Single substitutions in a minibinder against a DUF192 domain-containing protein

The binder covers a mostly loop-built surface of a DUF192 domain-containing protein from the Microgenomates group. A stretch of helix and a few strand residues complete the site, which mixes aromatic, aliphatic and proline side chains with polar and charged ones. All structures here are modelled, and every effect on binding is a prediction, not a measurement.

Target sequence: MKLRWFRIATFYAILLALSFFWMNRSQKKFTEFSITTQTQRIALRVERAQTSREIERGLSNRDTIGSDGMLFILPQEMKPAFWMKDMRFPLDFIWIRNTIIVDLTRNVPIPPPLATHTPNSSVTHVLEVPAGFIDQHKIHLGDSVEWK

Starting binder, 92 residues: DPKMEVSATEVEAENLETGELETFKVIRILWPDGGESFSATDADGTPAAAELIDDDTVEIELESGEKFKVKLSPIDPDAPADPDEPVQLDGQ

The predicted pose of the binder on its target:
């Protein structure tokens, strides 16, 4: 009799753990991010994408960006090919190696056409922001970034 | 020290409208978290969008809107992608 009650309690504990796991597996993660230009320090709150699933999804199928942008954390230094599949708004891409902006892609439109966009050199991070951000804040190659 | 495992193979992919074959280089990326992603380049080295559409079929889409399909062949583990070659990540 006591073993049956133990199995029932264990079963409900597993169900609670699975439910909690499901609630947390797709929870958005944010970080404080800043860009230091020649004239100013720009503070942002950005969503992180780091797992293969998070990077694959990106900002796709959203009506709004939902924050100041998205920081893609690549598993290694590489030249990624980014696209706008299933995007609903245009973006600027800021390509980052370590803590330095090494490339910029402005005003990337939503498809059609479905094009891929690559940096001129390898990067460790990509920051996606609303289209026009680079020009509004006068972001240049060599500007530094940091995040917490 | 976990890192991406990258492998590449040349394939002939079939145009979904015309049935014509074109040569692509398909790059498979195995992420440290166990995920997979795919990248493709055409014969000129131009990146093309690539997506796994079922267990073994990759769909390739050109900027023109042309779509191709190819059933996965055995990927040569000794033929990794060039580090300077673009790798498609779904950065939407």
């Amino acid at each position: 009799m006591k073993l049956r009650w133990f199995r029932i309690a264990t079963f409900y504990a597993i169900l609670l753990a699975l439910s909690f796991f499901w609630m947390n597996r797709s929870q958005k993660k944010f970080t404080e991010f800043s860009i230091t230009t020649q004239t100013q320090r720009i503070a942002l709150r950005v969503e992180r994408a780091q797992t293969s699933r998070e990077i694959e999804r990106g900002l796709s199928n959203r009506d709004t960006i939902g924050s100041d942008g998205m920081l893609f954390i690549l598993p290694q230094e590489m030249k990624p090919a980014f696209w706008m599949k299933d995007m609903r708004f245009p973006l600027d891409f800021i390509w980052i190696r370590n803590t330095i902006i090494v490339d910029l892609t402005r005003n990337v439109p939503i498809p059609p056409p479905l094009a891929t966009h690559t940096p001129n050199s390898s990067v460790t991070h990509v920051l996606e922001v609303p289209a026009g951000f680079i020009d509004q804040h006068k972001i240049h190659l060599g500007d530094s970034v940091e995040w917490k | 020290d976990p890192k991406m495992e990258v492998s590449a193979t040349e394939v002939e992919a079939e145009n979904l409208e015309t049935g014509e074959l074109e040569t692509f280089k398909v790059i498979r990326i195995l992420w440290p978290d166990g995920g997979e992603s795919f990248s493709a380049t055409d014969a000129d080295g131009t990146p093309a969008a690539a997506e796994l559409i079922d267990d073994d079929t990759v769909e390739i889409e050109l900027e023109s809107g042309e779509k191709f399909k190819v059933k996965l062949s055995p990927i040569d583990p000794d033929a990794p992608a060039d580090p300077d070659e673009p790798v498609q990540l779904d950065g939407q």

Design 1 introduces D84E into the starting binder, at a loop aspartate that only grazes target Lys79. In silico, the variant's affinity is on par with that of the start. Glu84 makes no persistent target contact, so the longer acidic side chain apparently finds no partner. Asp84 stays.

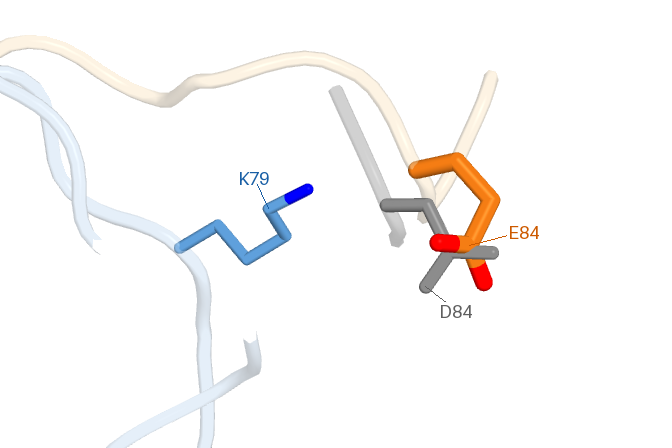
D84E beside target Lys79, with the old side chain in gray, the new one in orange and the target in blue. Dashes in these pictures mark polar contacts in a single prediction; only those that persist from model to model count as bonds in the text.

Design 2 makes L89R. Binder Leu89, in a loop, rests against target Ile55, Leu74, Pro80 and Phe82 and shares a backbone hydrogen bond with Ala81. No effect on affinity is expected. The variant cannot be placed reliably, however, so this is weak evidence that the hydrophobic patch accepts a charge. Leu89 is retained.

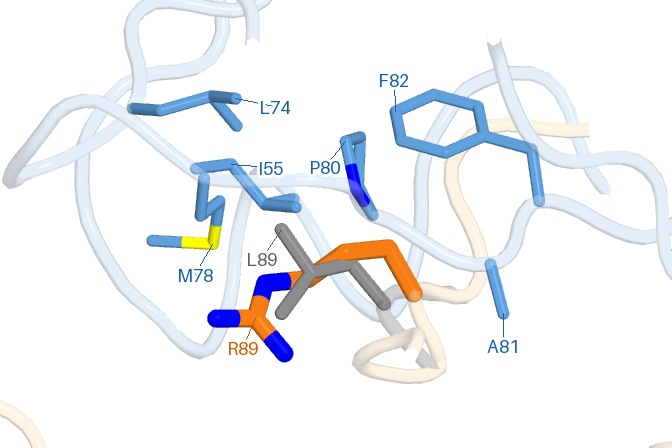
L89R among target Ile55, Leu74, Pro80 and Phe82.

Design 3 carries V87Y, at a loop valine whose backbone hydrogen-bonds to those of target Lys79 and Ala81. Predicted binding after V87Y matches that of the start. Tyr87 only brushes target Lys79, Pro80 and Ala81, while binder Met4 loses its hydrogen bond to target Gln76 and binder Pro32 leaves target Pro75. The contacts do not explain why these losses cost nothing. Val87 stays.

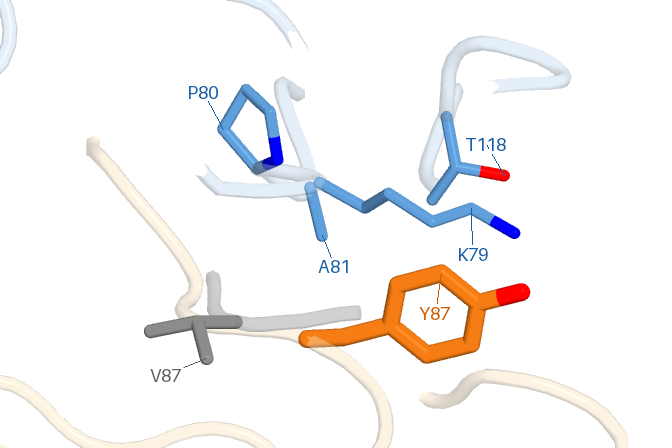
V87Y with target Lys79, Pro80, Ala81 and Thr118.

Design 4 substitutes D90N. The loop aspartate lies against target Glu56, also negatively charged, and against Trp83, to which it hydrogen-bonds. With D90N, predicted binding improves over the start. Asn90 still touches Trp83 and gains a backbone hydrogen bond with target Ala81, although binder Pro86, Gln88 and Leu89 lose contact with target Thr118, Trp83 and Phe82, respectively. Asparagine has nearly the shape of aspartate without the charge, so relief of repulsion from Glu56 is the likely benefit. This becomes the best design so far and the basis for further substitution.

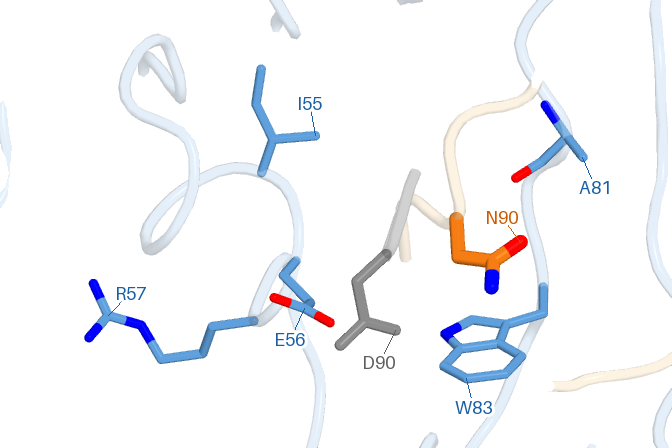
D90N with target Glu56, Ala81 and Trp83.

Design 5 adds E61L, where a glutamate in the binder's fifth strand contacts target Leu114. Against the target, the E61L form is predicted to perform worse than the best design so far. Leu61 also contacts Leu114, but binder Ala49 no longer does, and binder Asn90 loses its backbone bond to target Ala81. The added hydrophobicity seems to buy no new packing, and Glu61 is kept.

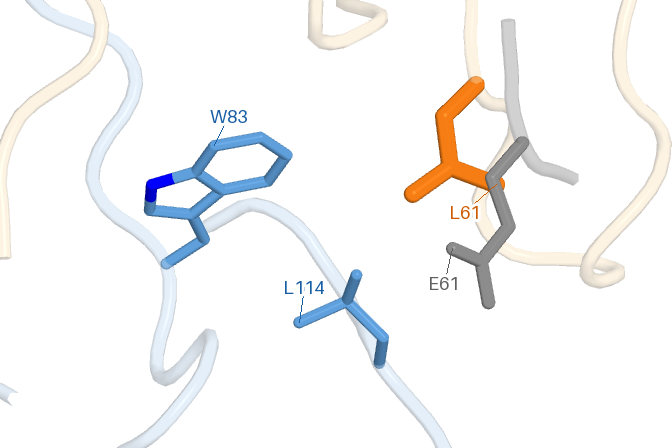
E61L with target Trp83 and Leu114.

Design 6 places A43P in a binder loop, at an alanine with no lasting target contact. The predicted consequence is preserved binding. Pro43 is likewise free of the target, which probably explains why restricting the backbone here matters little. The substitution is not carried forward.

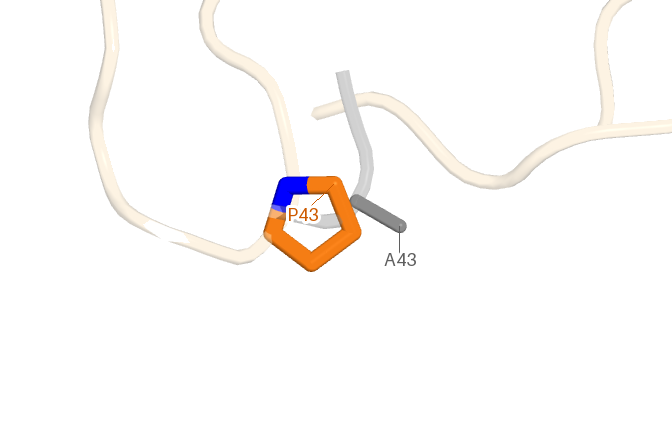
A43P, with no target residue near enough to draw.

Design 7 introduces M4W. Binder Met4, in a loop, lies against target Pro75, Gln76 and Met78, and its backbone hydrogen-bonds to Gln76. In silico, affinity declines relative to the best design so far. No dependable bound arrangement emerges, but a rigid, bulky indole may fit poorly where flexible methionine can adapt. Met4 stays.

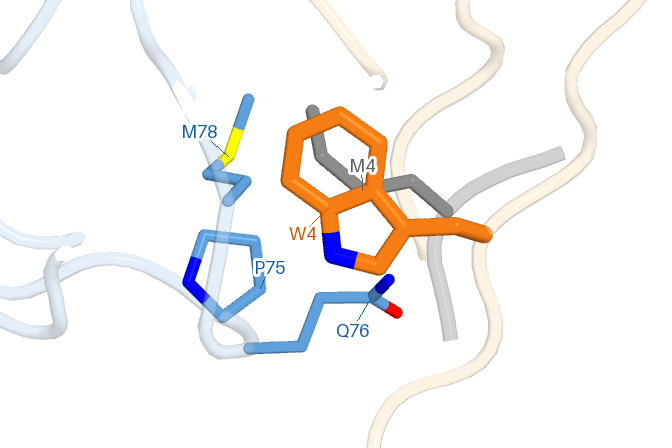
M4W with target Pro75, Gln76 and Met78.

Design 8 makes G91W, at a loop glycine whose backbone hydrogen-bonds to those of target Ala81 and Trp83. The computed effect on affinity is detrimental. The variant's placement is uncertain; plausibly, so large a side chain lacks room where the two backbones run close together. Gly91 remains.

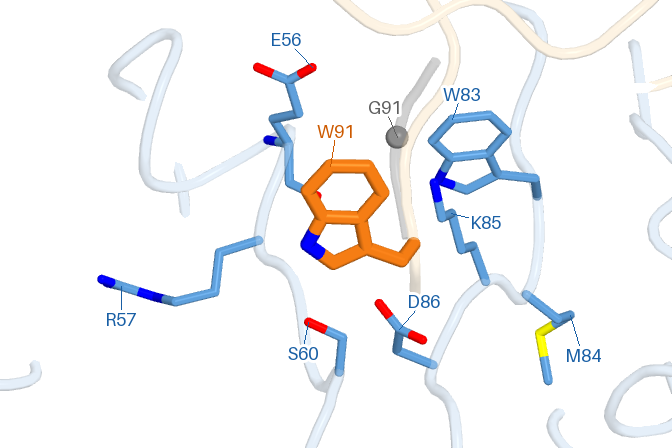
G91W, laid onto the earlier design's pose, with target Glu56, Arg57, Ser60, Trp83 and Met84.

Design 9 carries P32Y, at a loop proline that sits against target Pro75. Modelled binding after P32Y is worse than that of the best design so far. The new contacts cannot be assigned with confidence. Proline may help shape this turn of the binder, between the interface residues Trp31 and Asp33, in a way tyrosine cannot. Pro32 is kept.

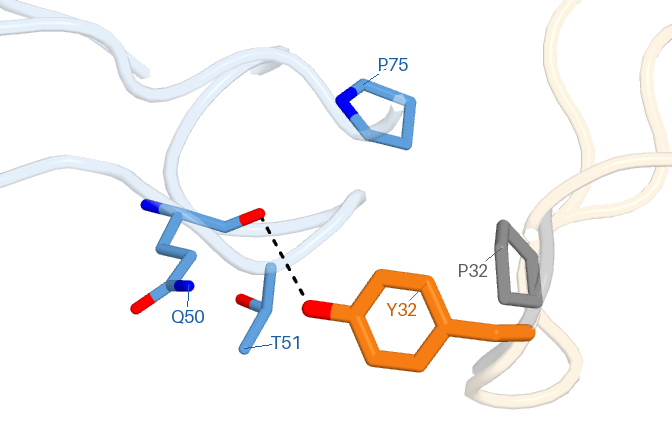
P32Y with target Gln50, Thr51 and Pro75.

Design 10 substitutes V87I. In the best design so far, binder Val87 rests on target Met78. With V87I, predicted binding holds steady. Ile87 keeps that contact and forms backbone hydrogen bonds with target Lys79 and Ala81. Binder Pro86 regains target Thr118, while binder Asn90 loses its bond to Ala81. These exchanges may roughly cancel, and Val87 stays.

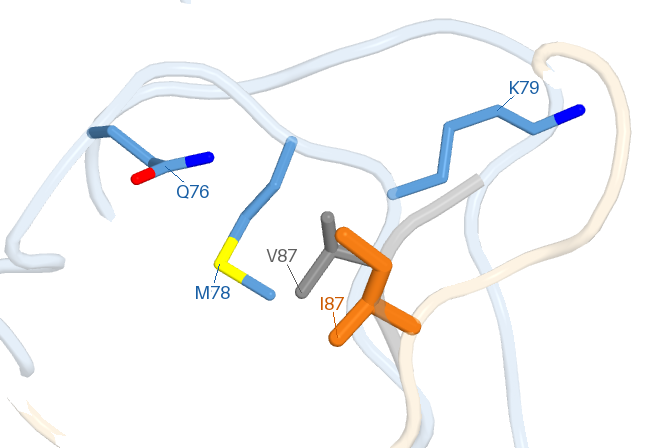
V87I with target Gln76, Met78 and Lys79.

Design 11 introduces M4G, at the methionine that contacts target Pro75, Gln76 and Met78. Against the target, the M4G form is predicted to perform far worse than the best design so far. No trustworthy pose is obtained. Glycine removes the side-chain packing and loosens the backbone; together with M4W, this suggests that the site needs a side chain of suitable size and shape. Met4 is retained.

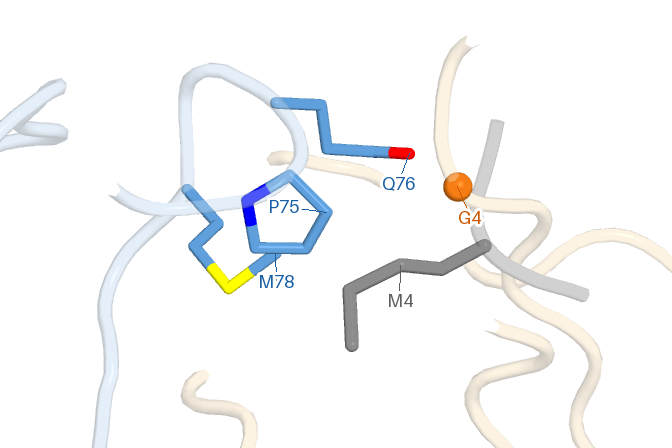
M4G with target Pro75, Gln76 and Met78.

Design 12 makes A49I in the binder's fourth strand, where alanine touches target Trp83 and Leu114. The expected consequence is preserved binding. Ile49 additionally reaches target Thr116, but binder Asn90 and Gln92 lose their backbone bonds with target Ala81 and Leu59, respectively. The extra packing may be offset by those losses, and Ala49 stays.

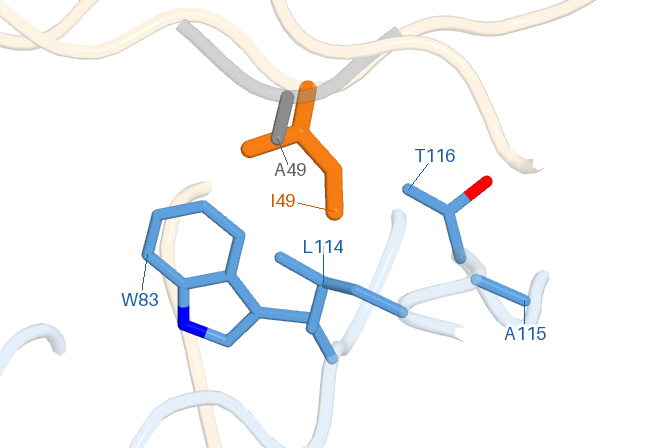
A49I with target Trp83, Leu114, Ala115 and Thr116.

Design 13 carries V87A, at the valine lying against target Met78. In silico, affinity is on par with the best design so far. Ala87 gives up that packing but forms backbone hydrogen bonds with target Lys79 and Ala81, and binder Gln92 loses its bond to target Leu59. Tyrosine, isoleucine and alanine all leave the prediction about the same, so side-chain identity seems to matter little here. Val87 is kept.

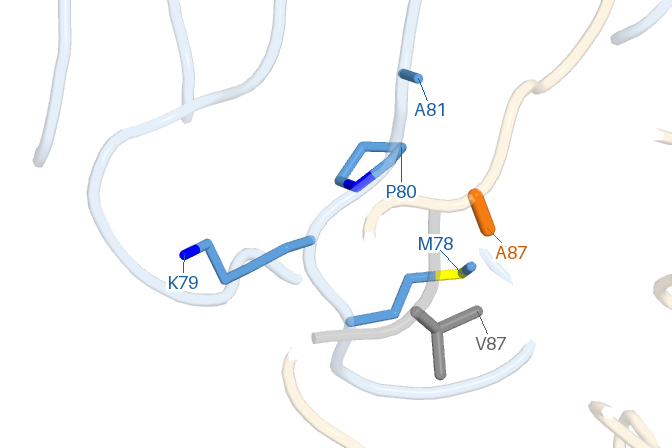
V87A, with the old binder laid onto the new pose, beside target Met78, Lys79, Pro80 and Ala81.

Design 14 substitutes P2Y, at a loop proline in marginal contact with target Pro75. The predicted effect on affinity is detrimental. The variant has no well-defined placement, and the slight original contact does not account for the decline. Pro2 remains.

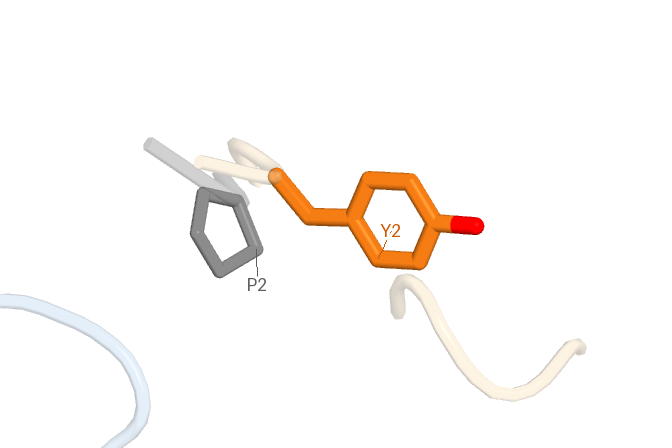
P2Y, with no target residue near enough to draw.

Design 15 introduces G91A, at the glycine that pairs with the backbone of target Ala81 and Trp83. Predicted binding after G91A is far better than that of the best design so far. Ala91 keeps the Trp83 bond and now nestles against target Ile55 and Phe82. Elsewhere, binder Ser37 gains a hydrogen bond to target Glu56, binder Pro47 replaces Ala49 against target Trp83 and Leu114, and binder Met4 loses its packing against target Gln76. A methyl group probably fills a small hydrophobic space that glycine leaves empty and tryptophan would overfill, and it may also steady the backbone. G91A is carried forward with D90N.

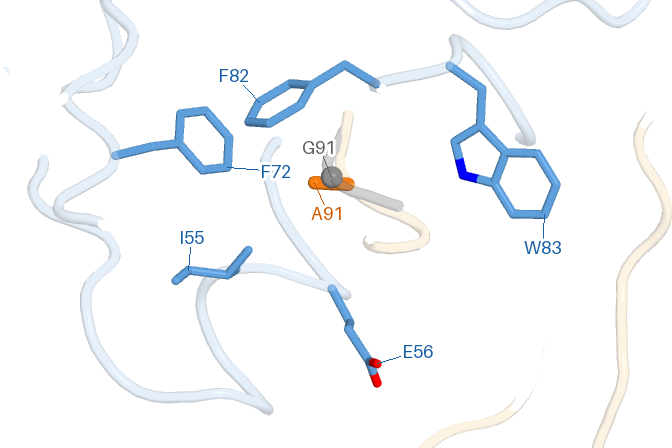
G91A with target Ile55, Glu56, Phe72, Phe82 and Trp83.

Design 16 adds E5K in the binder's first strand, at a glutamate with no sustained target contact. With E5K, predicted binding improves over the best design so far. Lys5 has no sustained contact either, so the contacts leave the gain unexplained, although a longer-range effect of reversing the charge is possible. E5K is kept.

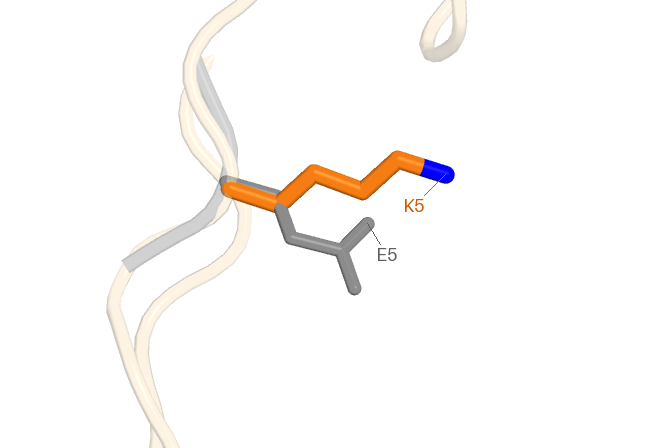
E5K, with no target residue near enough to draw.

The best design overall combines E5K, D90N and G91A. It is predicted to bind far better than the start, and its interface is modelled with confidence.

Final binder: DPKMKVSATEVEAENLETGELETFKVIRILWPDGGESFSATDADGTPAAAELIDDDTVEIELESGEKFKVKLSPIDPDAPADPDEPVQLNAQ

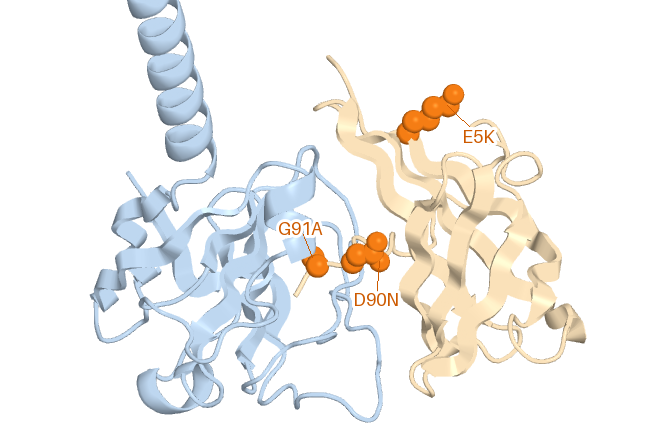
The whole final complex, with the target in pale blue, the binder in pale orange and the side chains changed by E5K, D90N and G91A as orange spheres.

The predictions favor a binder whose C-terminal residues 87 to 92 run along target Lys79 to Trp83, held by backbone hydrogen bonds. In this segment they favor a neutral amide at position 90, beside target Glu56, and a small hydrophobic side chain at 91, against target Ile55 and Phe82. Position 87 accepts varied side chains. In the final model, binder Leu89 rests on target Met78 and Pro80, and binder Gln92 hydrogen-bonds to target Glu56, Arg57, Leu59, Ser60 and Trp83, although neither side chain is shown to be essential.

Around target Pro75, the predictions favor a flexible hydrophobic methionine at binder position 4 and proline over tyrosine at 2 and 32. Lysine is preferred to glutamate at 5, without direct contact. Binder Trp31 and Asp33 engage the region of target Ser52, and binder Pro47 and Glu63 meet the loop around target Leu114, but these positions are untested. The changes to avoid, by these predictions, are a negative charge at binder position 90, large aromatics at 2, 4, 32 or 91, glycine at 4 or 91, and leucine in place of Glu61.